The starting design is an antibody Fv that sits against the helices and adjoining loops of an archaeal MoaD/ThiS family protein. All structures and outcomes described here are computed predictions, not experimental measurements.

Target: MKVRIEFYATLREKYGKSIEVECDSTLRGAFMAAAEKLGKDFLKEVFDERGNFRDDRIITVNGRNIKDEMIEKLSENARIAVFPPVAGG

Starting design: VH: QVQLQESGPGLVKPSETLSLTCTVSGFSVSSYSNHWVRQAPGKGLEWLGVIDKSGRTTYNTPFTSRLTISVDTSKNQFSLKLSSVTAADTAVYYCARESELVIDHWGQGTLVTVSS VL: EIVLTQSPDFQSVTPKEKVTITCRASQSVVLLLHWYQQKPDQSPKLLIKHDKTLDSGIPSRFSGSGSGTDFTLTINSLEAEDAATYYCQQDYDDLYTFGQGTKLEIK

Predicted structure:
Amino acid sequence: MKVRIEFYATLREKYGKSIEVECDSTLRGAFMAAAEKLGKDFLKEVFDERGNFRDDRIITVNGRNIKDEMIEKLSENARIAVFPPVAGG
Amino acid sequence: QVQLQESGPGLVKPSETLSLTCTVSGFSVSSYSNHWVRQAPGKGLEWLGVIDKSGRTTYNTPFTSRLTISVDTSKNQFSLKLSSVTAADTAVYYCARESELVIDHWGQGTLVTVSS
Amino acid sequence: EIVLTQSPDFQSVTPKEKVTITCRASQSVVLLLHWYQQKPDQSPKLLIKHDKTLDSGIPSRFSGSGSGTDFTLTINSLEAEDAATYYCQQDYDDLYTFGQGTKLEIK
Repeated sequence: MKVRIEFYATLREKYGKSIEVECDSTLRGAFMAAAEKLGKDFLKEVFDERGNFRDDRIITVNGRNIKDEMIEKLSENARIAVFPPVAGG
Repeated sequence: QVQLQESGPGLVKPSETLSLTCTVSGFSVSSYSNHWVRQAPGKGLEWLGVIDKSGRTTYNTPFTSRLTISVDTSKNQFSLKLSSVTAADTAVYYCARESELVIDHWGQGTLVTVSS
Repeated sequence: EIVLTQSPDFQSVTPKEKVTITCRASQSVVLLLHWYQQKPDQSPKLLIKHDKTLDSGIPSRFSGSGSGTDFTLTINSLEAEDAATYYCQQDYDDLYTFGQGTKLEIK
């Protein structure tokens, strides 16, 4: 399926405004497909050392924060937004 | 259907250059990263190196002075040259494709023996 | 260089038993730890990708777990055709490495 990943703030300078990727129906799969295009250092922006989605930044699917919503499957043309960590480090 | 097939001489004399070609089908050789991996008889897998979509190469540390990986897009092939071989280079040589940051398809392998 | 150490090196196993193989990485290899099966006289075959994702066509008795530095391949209810050597592999850094392999034989 096709989904769009949008980058905000300092991530926009690093990765551009957005990319489109072909992936399975999972958010993990969407990020793996993005890393193939952007380079595997991108995985560090969205996954922690244990392979879980990072909790020190905002990641949304169709405007809903993944911390507040159980996202079992992505929809066709889902919009994923990725924000950088809070400034201070 | 994704396929990779190794070809080249099965016997190479010490101090000479081992030369192998991988012919791929079901994908364009320039659209994926492509690897060489070898396995000495009765031993484990040893990664040799990769050539990426832009033609950049990375070689495993012990091989940096002896190994060349190259691509021929017009023939849909990529190749390995290993110079100054010894008996320690006797192994089955595999070519392999990387997709989605994982090696997902392997050739059948070809045995290369280094002997006088 | 990221070193992968598998355990055990060899295991003689009985069909229908649960088998567990471990892989320890010398540093974190998040999401880029994979497992391969190599049957005698065959090329390696991808089983588990990206730490825990089963590759297409692989039987559900195989599973991968763990994260960071400690990873496990599990075979629930071993079958005779599972006699093979199993390798973990990482591509987290630019220098790809394999574990030394774990050979499973049928009793």

Binder residues are marked HC (heavy chain) or LC (light chain), unmarked residues are the target's, and numbering is sequential along each chain. LC Val30 rests against Glu49, LC Leu31 against Met32 and Phe47, and LC Leu32 against Lys40 and Leu43. LC His50 touches Met32, while LC Lys52 lies near the like-charged Arg28. The backbones of LC Asp91 and LC Asp93 hydrogen-bond to Lys40. HC Leu101 meets Ala35 and Lys40, and the HC Glu100 backbone bonds to Glu36. Each mutant is made from, and compared with, the best design so far, called the working design.

LC D93I replaces the CDR-L3 aspartate whose backbone bonds to Lys40. Predicted affinity declines from that of the working design. The isoleucine makes no lasting target contact, and a hydrophobic side chain may be ill suited to this polar spot.

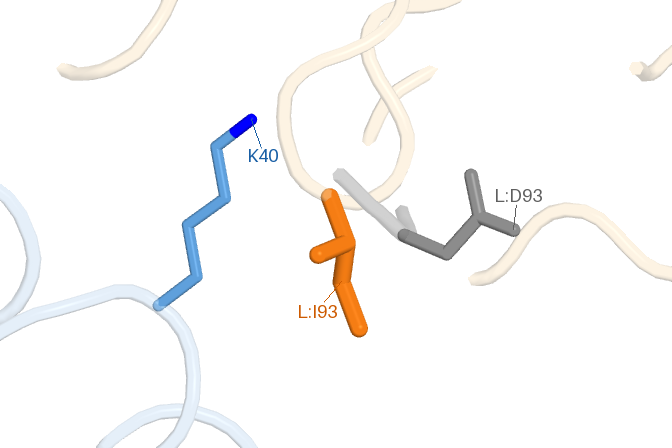
LC D93I beside Lys40, with the old side chain in gray, the new one in orange and the target in blue. In every panel, a dashed line is a polar contact in that particular model; the discussion ignores those that don't recur across predictions.

LC H50V changes the CDR-L2 histidine that lies against Met32. Here the prediction is that binding is down. Valine still touches Met32, but LC Val30 leaves Glu49 and LC Ser67 gains a hydrogen bond to the Arg50 backbone. The smaller, branched residue may seat the binder less favorably.

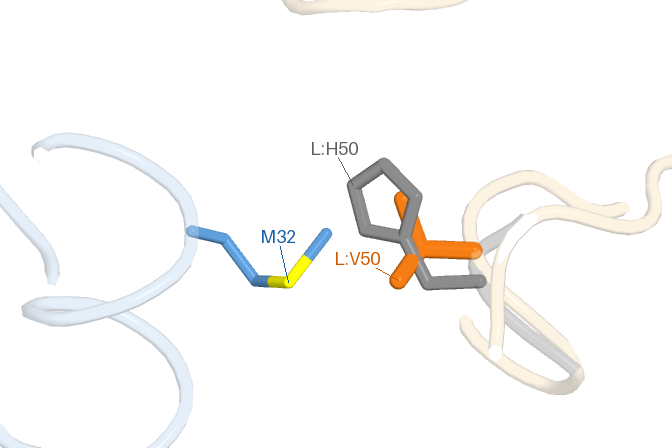
LC H50V with Met32.

LC V30N puts a polar amide in place of the CDR-L1 valine touching Glu49. Benchmarked against the working design, the mutant ranks about equally for predicted binding and is not kept. Asparagine only grazes Leu43 and Lys44, while LC Lys52 settles against Arg28 and LC Asp93 loses its bond to Lys40. Neither small side chain seems to contribute much here.

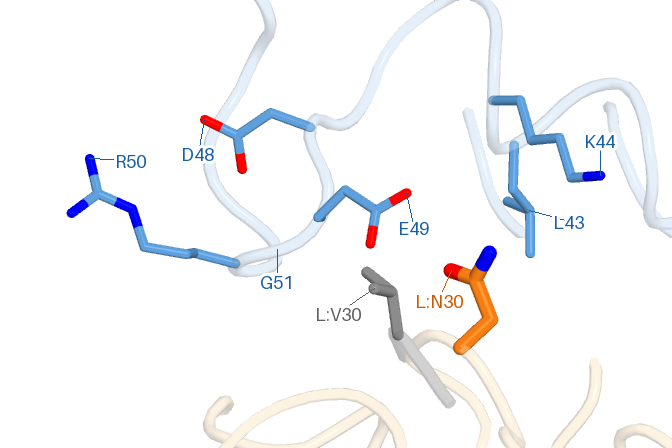
LC V30N with Leu43, Lys44 and Asp48 through Gly51.

LC V30F exchanges the same valine, with its Glu49 contact, for an aromatic residue. Modelling places it above the working design, and the edit is carried forward. The ring lies against Leu43, Lys44, Phe47, Asp48 and Glu49, probably covering a surface that valine cannot span. Elsewhere, HC Lys53 forms a salt bridge with Glu36, HC Glu98 approaches that same acid, and HC Glu100 bonds to the Asp24 backbone. HC Leu101 releases Ala35, and LC Asp93 releases Lys40.

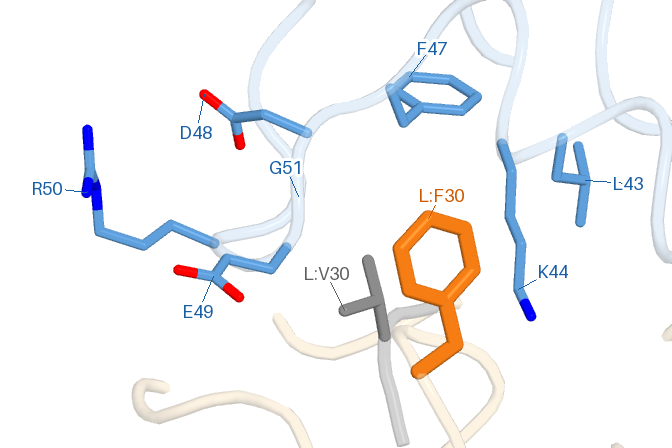
LC V30F with Leu43, Lys44 and Phe47 through Gly51.

LC L31Y, K49A, T53D and Y92T are made together. Beforehand, LC Leu31 touches Met32, Phe47 and Gly51, and framework LC Lys49 pairs with Asp24. LC Thr53 and LC Tyr92 hydrogen-bond to Arg28 and Lys44, respectively. In comparison to the working design, this mutant shows a large loss of predicted affinity. It cannot be placed reliably on the target, so its contacts are unknown. Crowding by the new tyrosine and loss of polar bonds are both plausible, but no edit can be singled out.

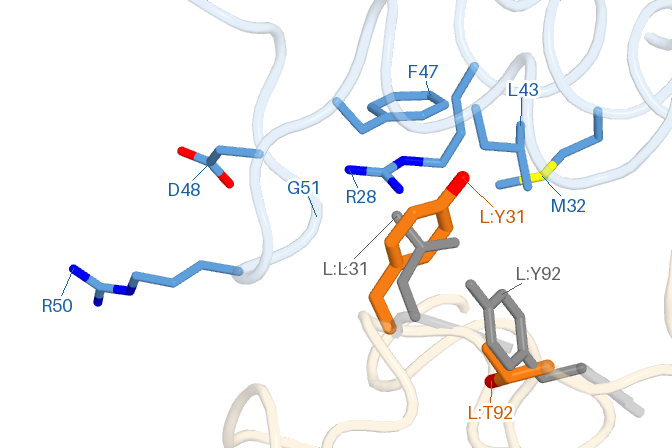
LC L31Y and Y92T with target residues including Met32, Leu43, Phe47 and Gly51.

LC F30I removes the ring that spans Leu43, Lys44 and Phe47 through Glu49. Computed affinity falls from that of the working design. Isoleucine reaches only Lys44 and Glu49. HC Leu101 regains Ala35, but the links from HC Lys53 to Glu36 and LC Thr53 to Arg28 disappear. Hydrophobicity alone appears insufficient without the ring's breadth.

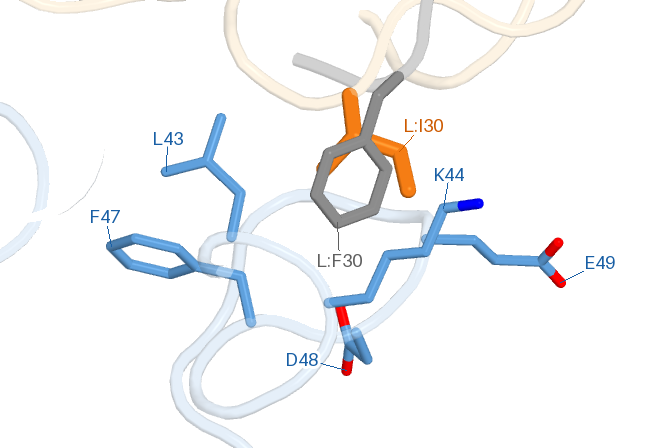
LC F30I with Leu43, Lys44, Phe47, Asp48 and Glu49.

HC L101D is combined with LC F30I, D51A and K52S. HC Leu101 contacts Glu36 and Lys40, and LC Phe30 covers the patch around Phe47. LC Asp51 skims Arg28 and Arg50, while LC Lys52 bonds to Asn52 near Arg28. The call for this mutant is that predicted binding is sharply down. No dependable bound structure emerges. LC F30I is already unfavorable alone, and an aspartate beside Glu36 may add repulsion, though the individual effects are unresolved.

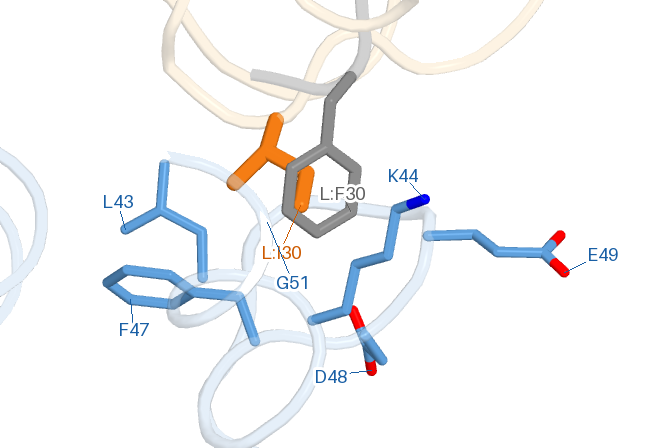
LC F30I with target residues including Leu43, Lys44, Phe47 and Glu49.

LC D93T alters an aspartate that now has no stable target contact. Set against the working design, the mutant ranks about the same for modelled binding and is not adopted. Threonine only brushes Lys40, suggesting that a small polar residue is tolerated at this edge of the interface.

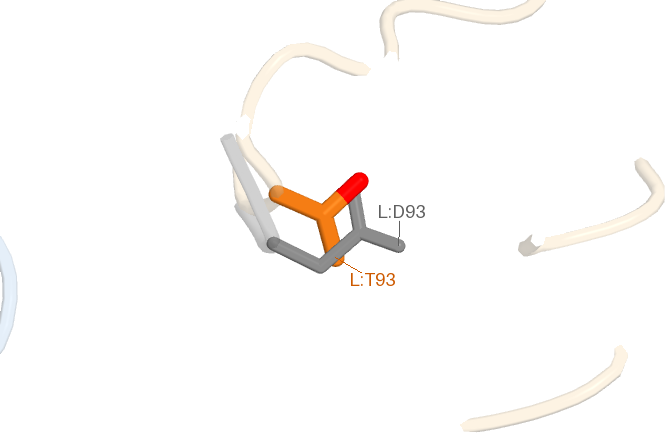
LC D93T, with no target residue near enough to be drawn.

LC K49N, H50W, K52E and T53Q remodel the region around CDR-L2. LC Lys49 pairs with Asp24, LC His50 contacts Met32 and Arg28, LC Lys52 bonds to Asn52, and LC Thr53 bonds to Arg28. The prediction places this mutant below the working design. Tryptophan keeps a backbone bond to Arg28 and lies across Arg28, Gly29 and Met32. Glutamate forms a salt bridge with Arg28, glutamine leans on that arginine, and HC Leu101 reaches Met32. These gains may not repay the lost Asp24 salt bridge and the lost side-chain hydrogen bonds to Asn52 and Arg28.

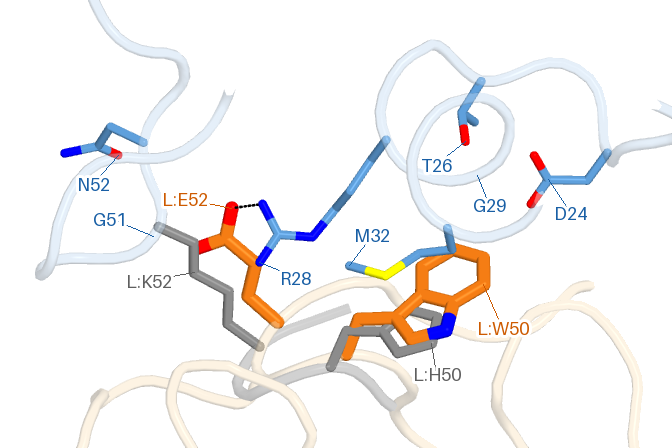
LC H50W and K52E with target residues including Asp24, Arg28, Met32 and Asn52.

LC H50R replaces the histidine that rests on Met32 and bonds through its backbone to Arg28. Compared with the working design, the mutant shows a loss of predicted affinity. Arginine finds no steady partner, and LC Thr53 also loses its bond to Arg28. A long, positive side chain probably fits poorly beside the target's own arginine.

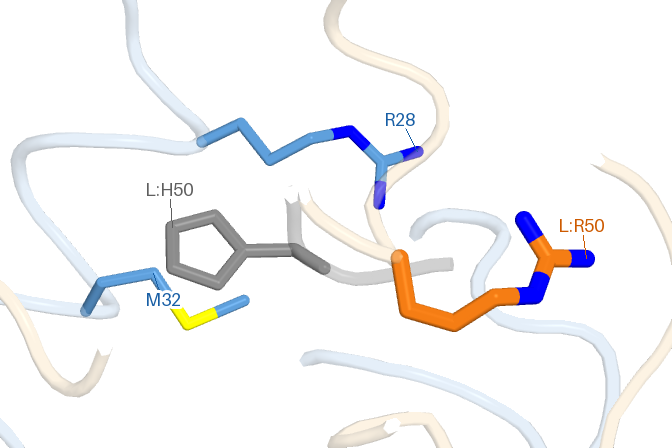
LC H50R with Arg28 and Met32.

LC D91N neutralizes a CDR-L3 aspartate whose backbone bonds to Lys40. Expected affinity shows no real departure from the working design, which stays as it is. The bond persists, consistent with an interaction that does not need the side-chain charge.

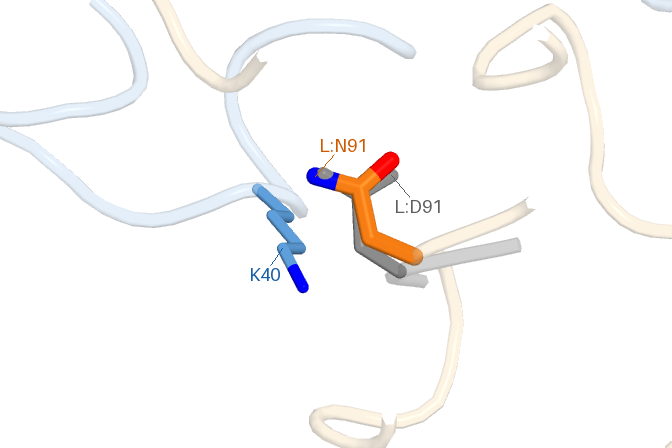
LC D91N with Lys40.

LC D51L replaces the CDR-L2 aspartate that lightly touches Arg28 and Arg50. The computed call is that binding is up, and the edit is kept. Leucine lies against Arg50, and further contacts form between LC Leu31 and Leu43, LC Lys52 and Gly51, and LC Ser67 and Glu49. Packing along the arginine's aliphatic stem may be worth more than a loosely placed opposite charge.

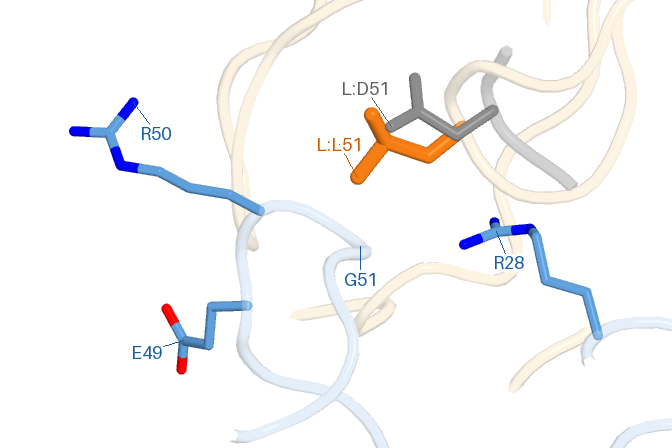
LC D51L with Arg28, Glu49, Arg50 and Gly51.

LC D91N is tested in this new background, where the aspartate's backbone still bonds to Lys40. Benchmarked against the working design, it ranks about equally for predicted binding and is set aside. Asparagine preserves the bond, again suggesting that the charge is dispensable.

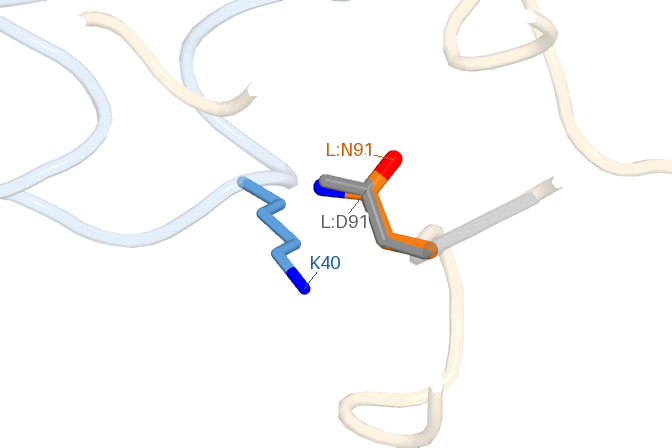
LC D91N beside Lys40.

LC L31I, K52H, D91N and D93T are introduced together. LC Leu31 touches Met32, Leu43, Phe47 and Gly51, while LC Lys52 contacts Gly51 and Asn52 close to Arg28. LC Asp91 bonds to Lys40, and LC Asp93 has no regular partner. Modelling places the mutant above the working design, and all four edits are carried forward. Isoleucine retains Phe47 and Gly51, and HC Leu101 picks up Met32 and a backbone bond to Glu36. Histidine keeps the lysine's contacts with Gly51 and Asn52, adds a hydrogen bond to the Gly51 backbone and removes the like charge near Arg28. Asparagine holds the Lys40 bond, and threonine grazes that lysine. Since LC D91N and D93T each change little alone, the other two edits are likelier contributors, but neither is isolated.

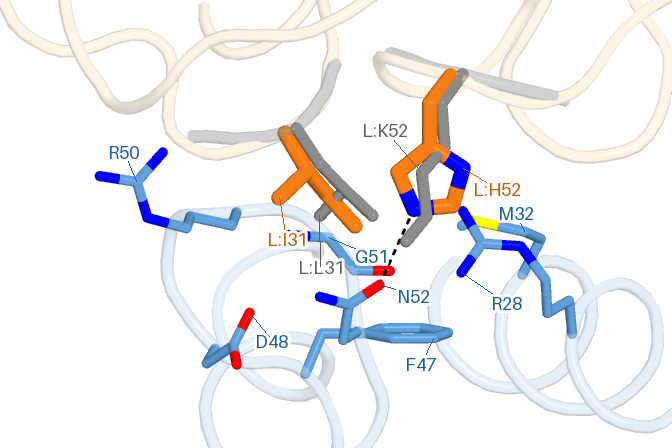
LC L31I and K52H with target residues including Arg28, Met32, Phe47, Gly51 and Asn52.

HC E100L is combined with LC I31V, Y92H and D94S. In CDR-H3, HC Glu100 touches Cys23 and Gly29 and bonds to Glu36 and the backbone of the like-charged Asp24. LC Ile31 meets Phe47 and Gly51, LC Tyr92 bonds to Asp41 and Lys44, and LC Asp94 forms a salt bridge with Lys40. Relative to the working design, the mutant shows essentially no change in predicted affinity and is not kept. Leucine contacts Cys23, Asp24 and Ala33 and retains the backbone bond to Glu36, while valine preserves the isoleucine's contacts. Histidine only skims Lys40, and serine holds nothing steadily. Relief of repulsion near Asp24 may offset the lost polar bonds.

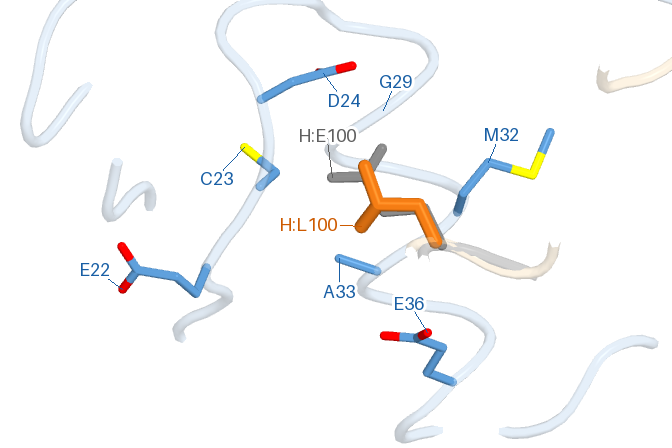
HC E100L with target residues including Cys23, Asp24, Gly29, Ala33 and Glu36.

The best design overall carries LC V30F, L31I, D51L, K52H, D91N and D93T, with an unchanged HC. It is predicted to bind far better than the start, and its interface is modelled with confidence.

Final design: VH: QVQLQESGPGLVKPSETLSLTCTVSGFSVSSYSNHWVRQAPGKGLEWLGVIDKSGRTTYNTPFTSRLTISVDTSKNQFSLKLSSVTAADTAVYYCARESELVIDHWGQGTLVTVSS VL: EIVLTQSPDFQSVTPKEKVTITCRASQSVFILLHWYQQKPDQSPKLLIKHLHTLDSGIPSRFSGSGSGTDFTLTINSLEAEDAATYYCQQNYTDLYTFGQGTKLEIK

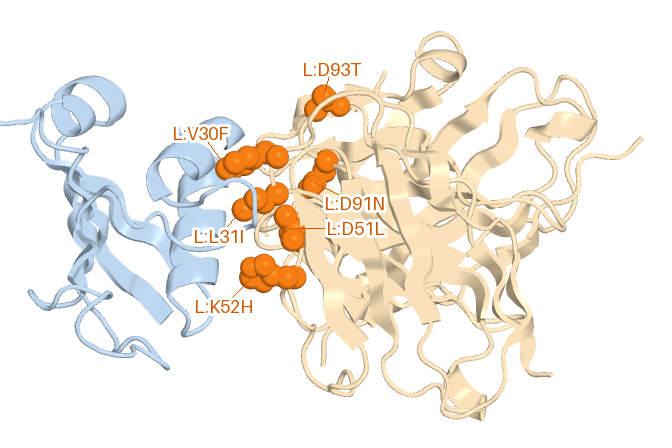
The whole final complex, with the target in pale blue, the binder in pale orange and side chains that differ from the start as orange spheres.

For this target, the predictions favor an aromatic ring at LC position 30, spanning Leu43, Lys44 and Phe47 through Glu49, and a leucine at LC position 51 against Arg50. Both preferences rest on single edits. Combined edits offer more tentative support for an aliphatic residue at LC position 31, beside Phe47, and a largely neutral hydrogen-bonding residue at LC position 52, beside Gly51 and Asn52.

Around this core, the favored design holds Met32 and Arg28 with LC His50 and LC Thr53, and Glu36 with HC Lys53 and the CDR-H3 backbone. HC Leu101 and LC Leu32 give Lys40 nonpolar neighbors, while LC Tyr92 and LC Asp94 supply polar partners for Lys40, Asp41 and Lys44. LC positions 91 and 93 accept small polar residues without needing a negative charge. The predictions disfavor smaller side chains at LC position 30, valine or arginine at LC position 50, isoleucine at LC position 93, and sets of edits that give up several polar contacts around CDR-L2 at once.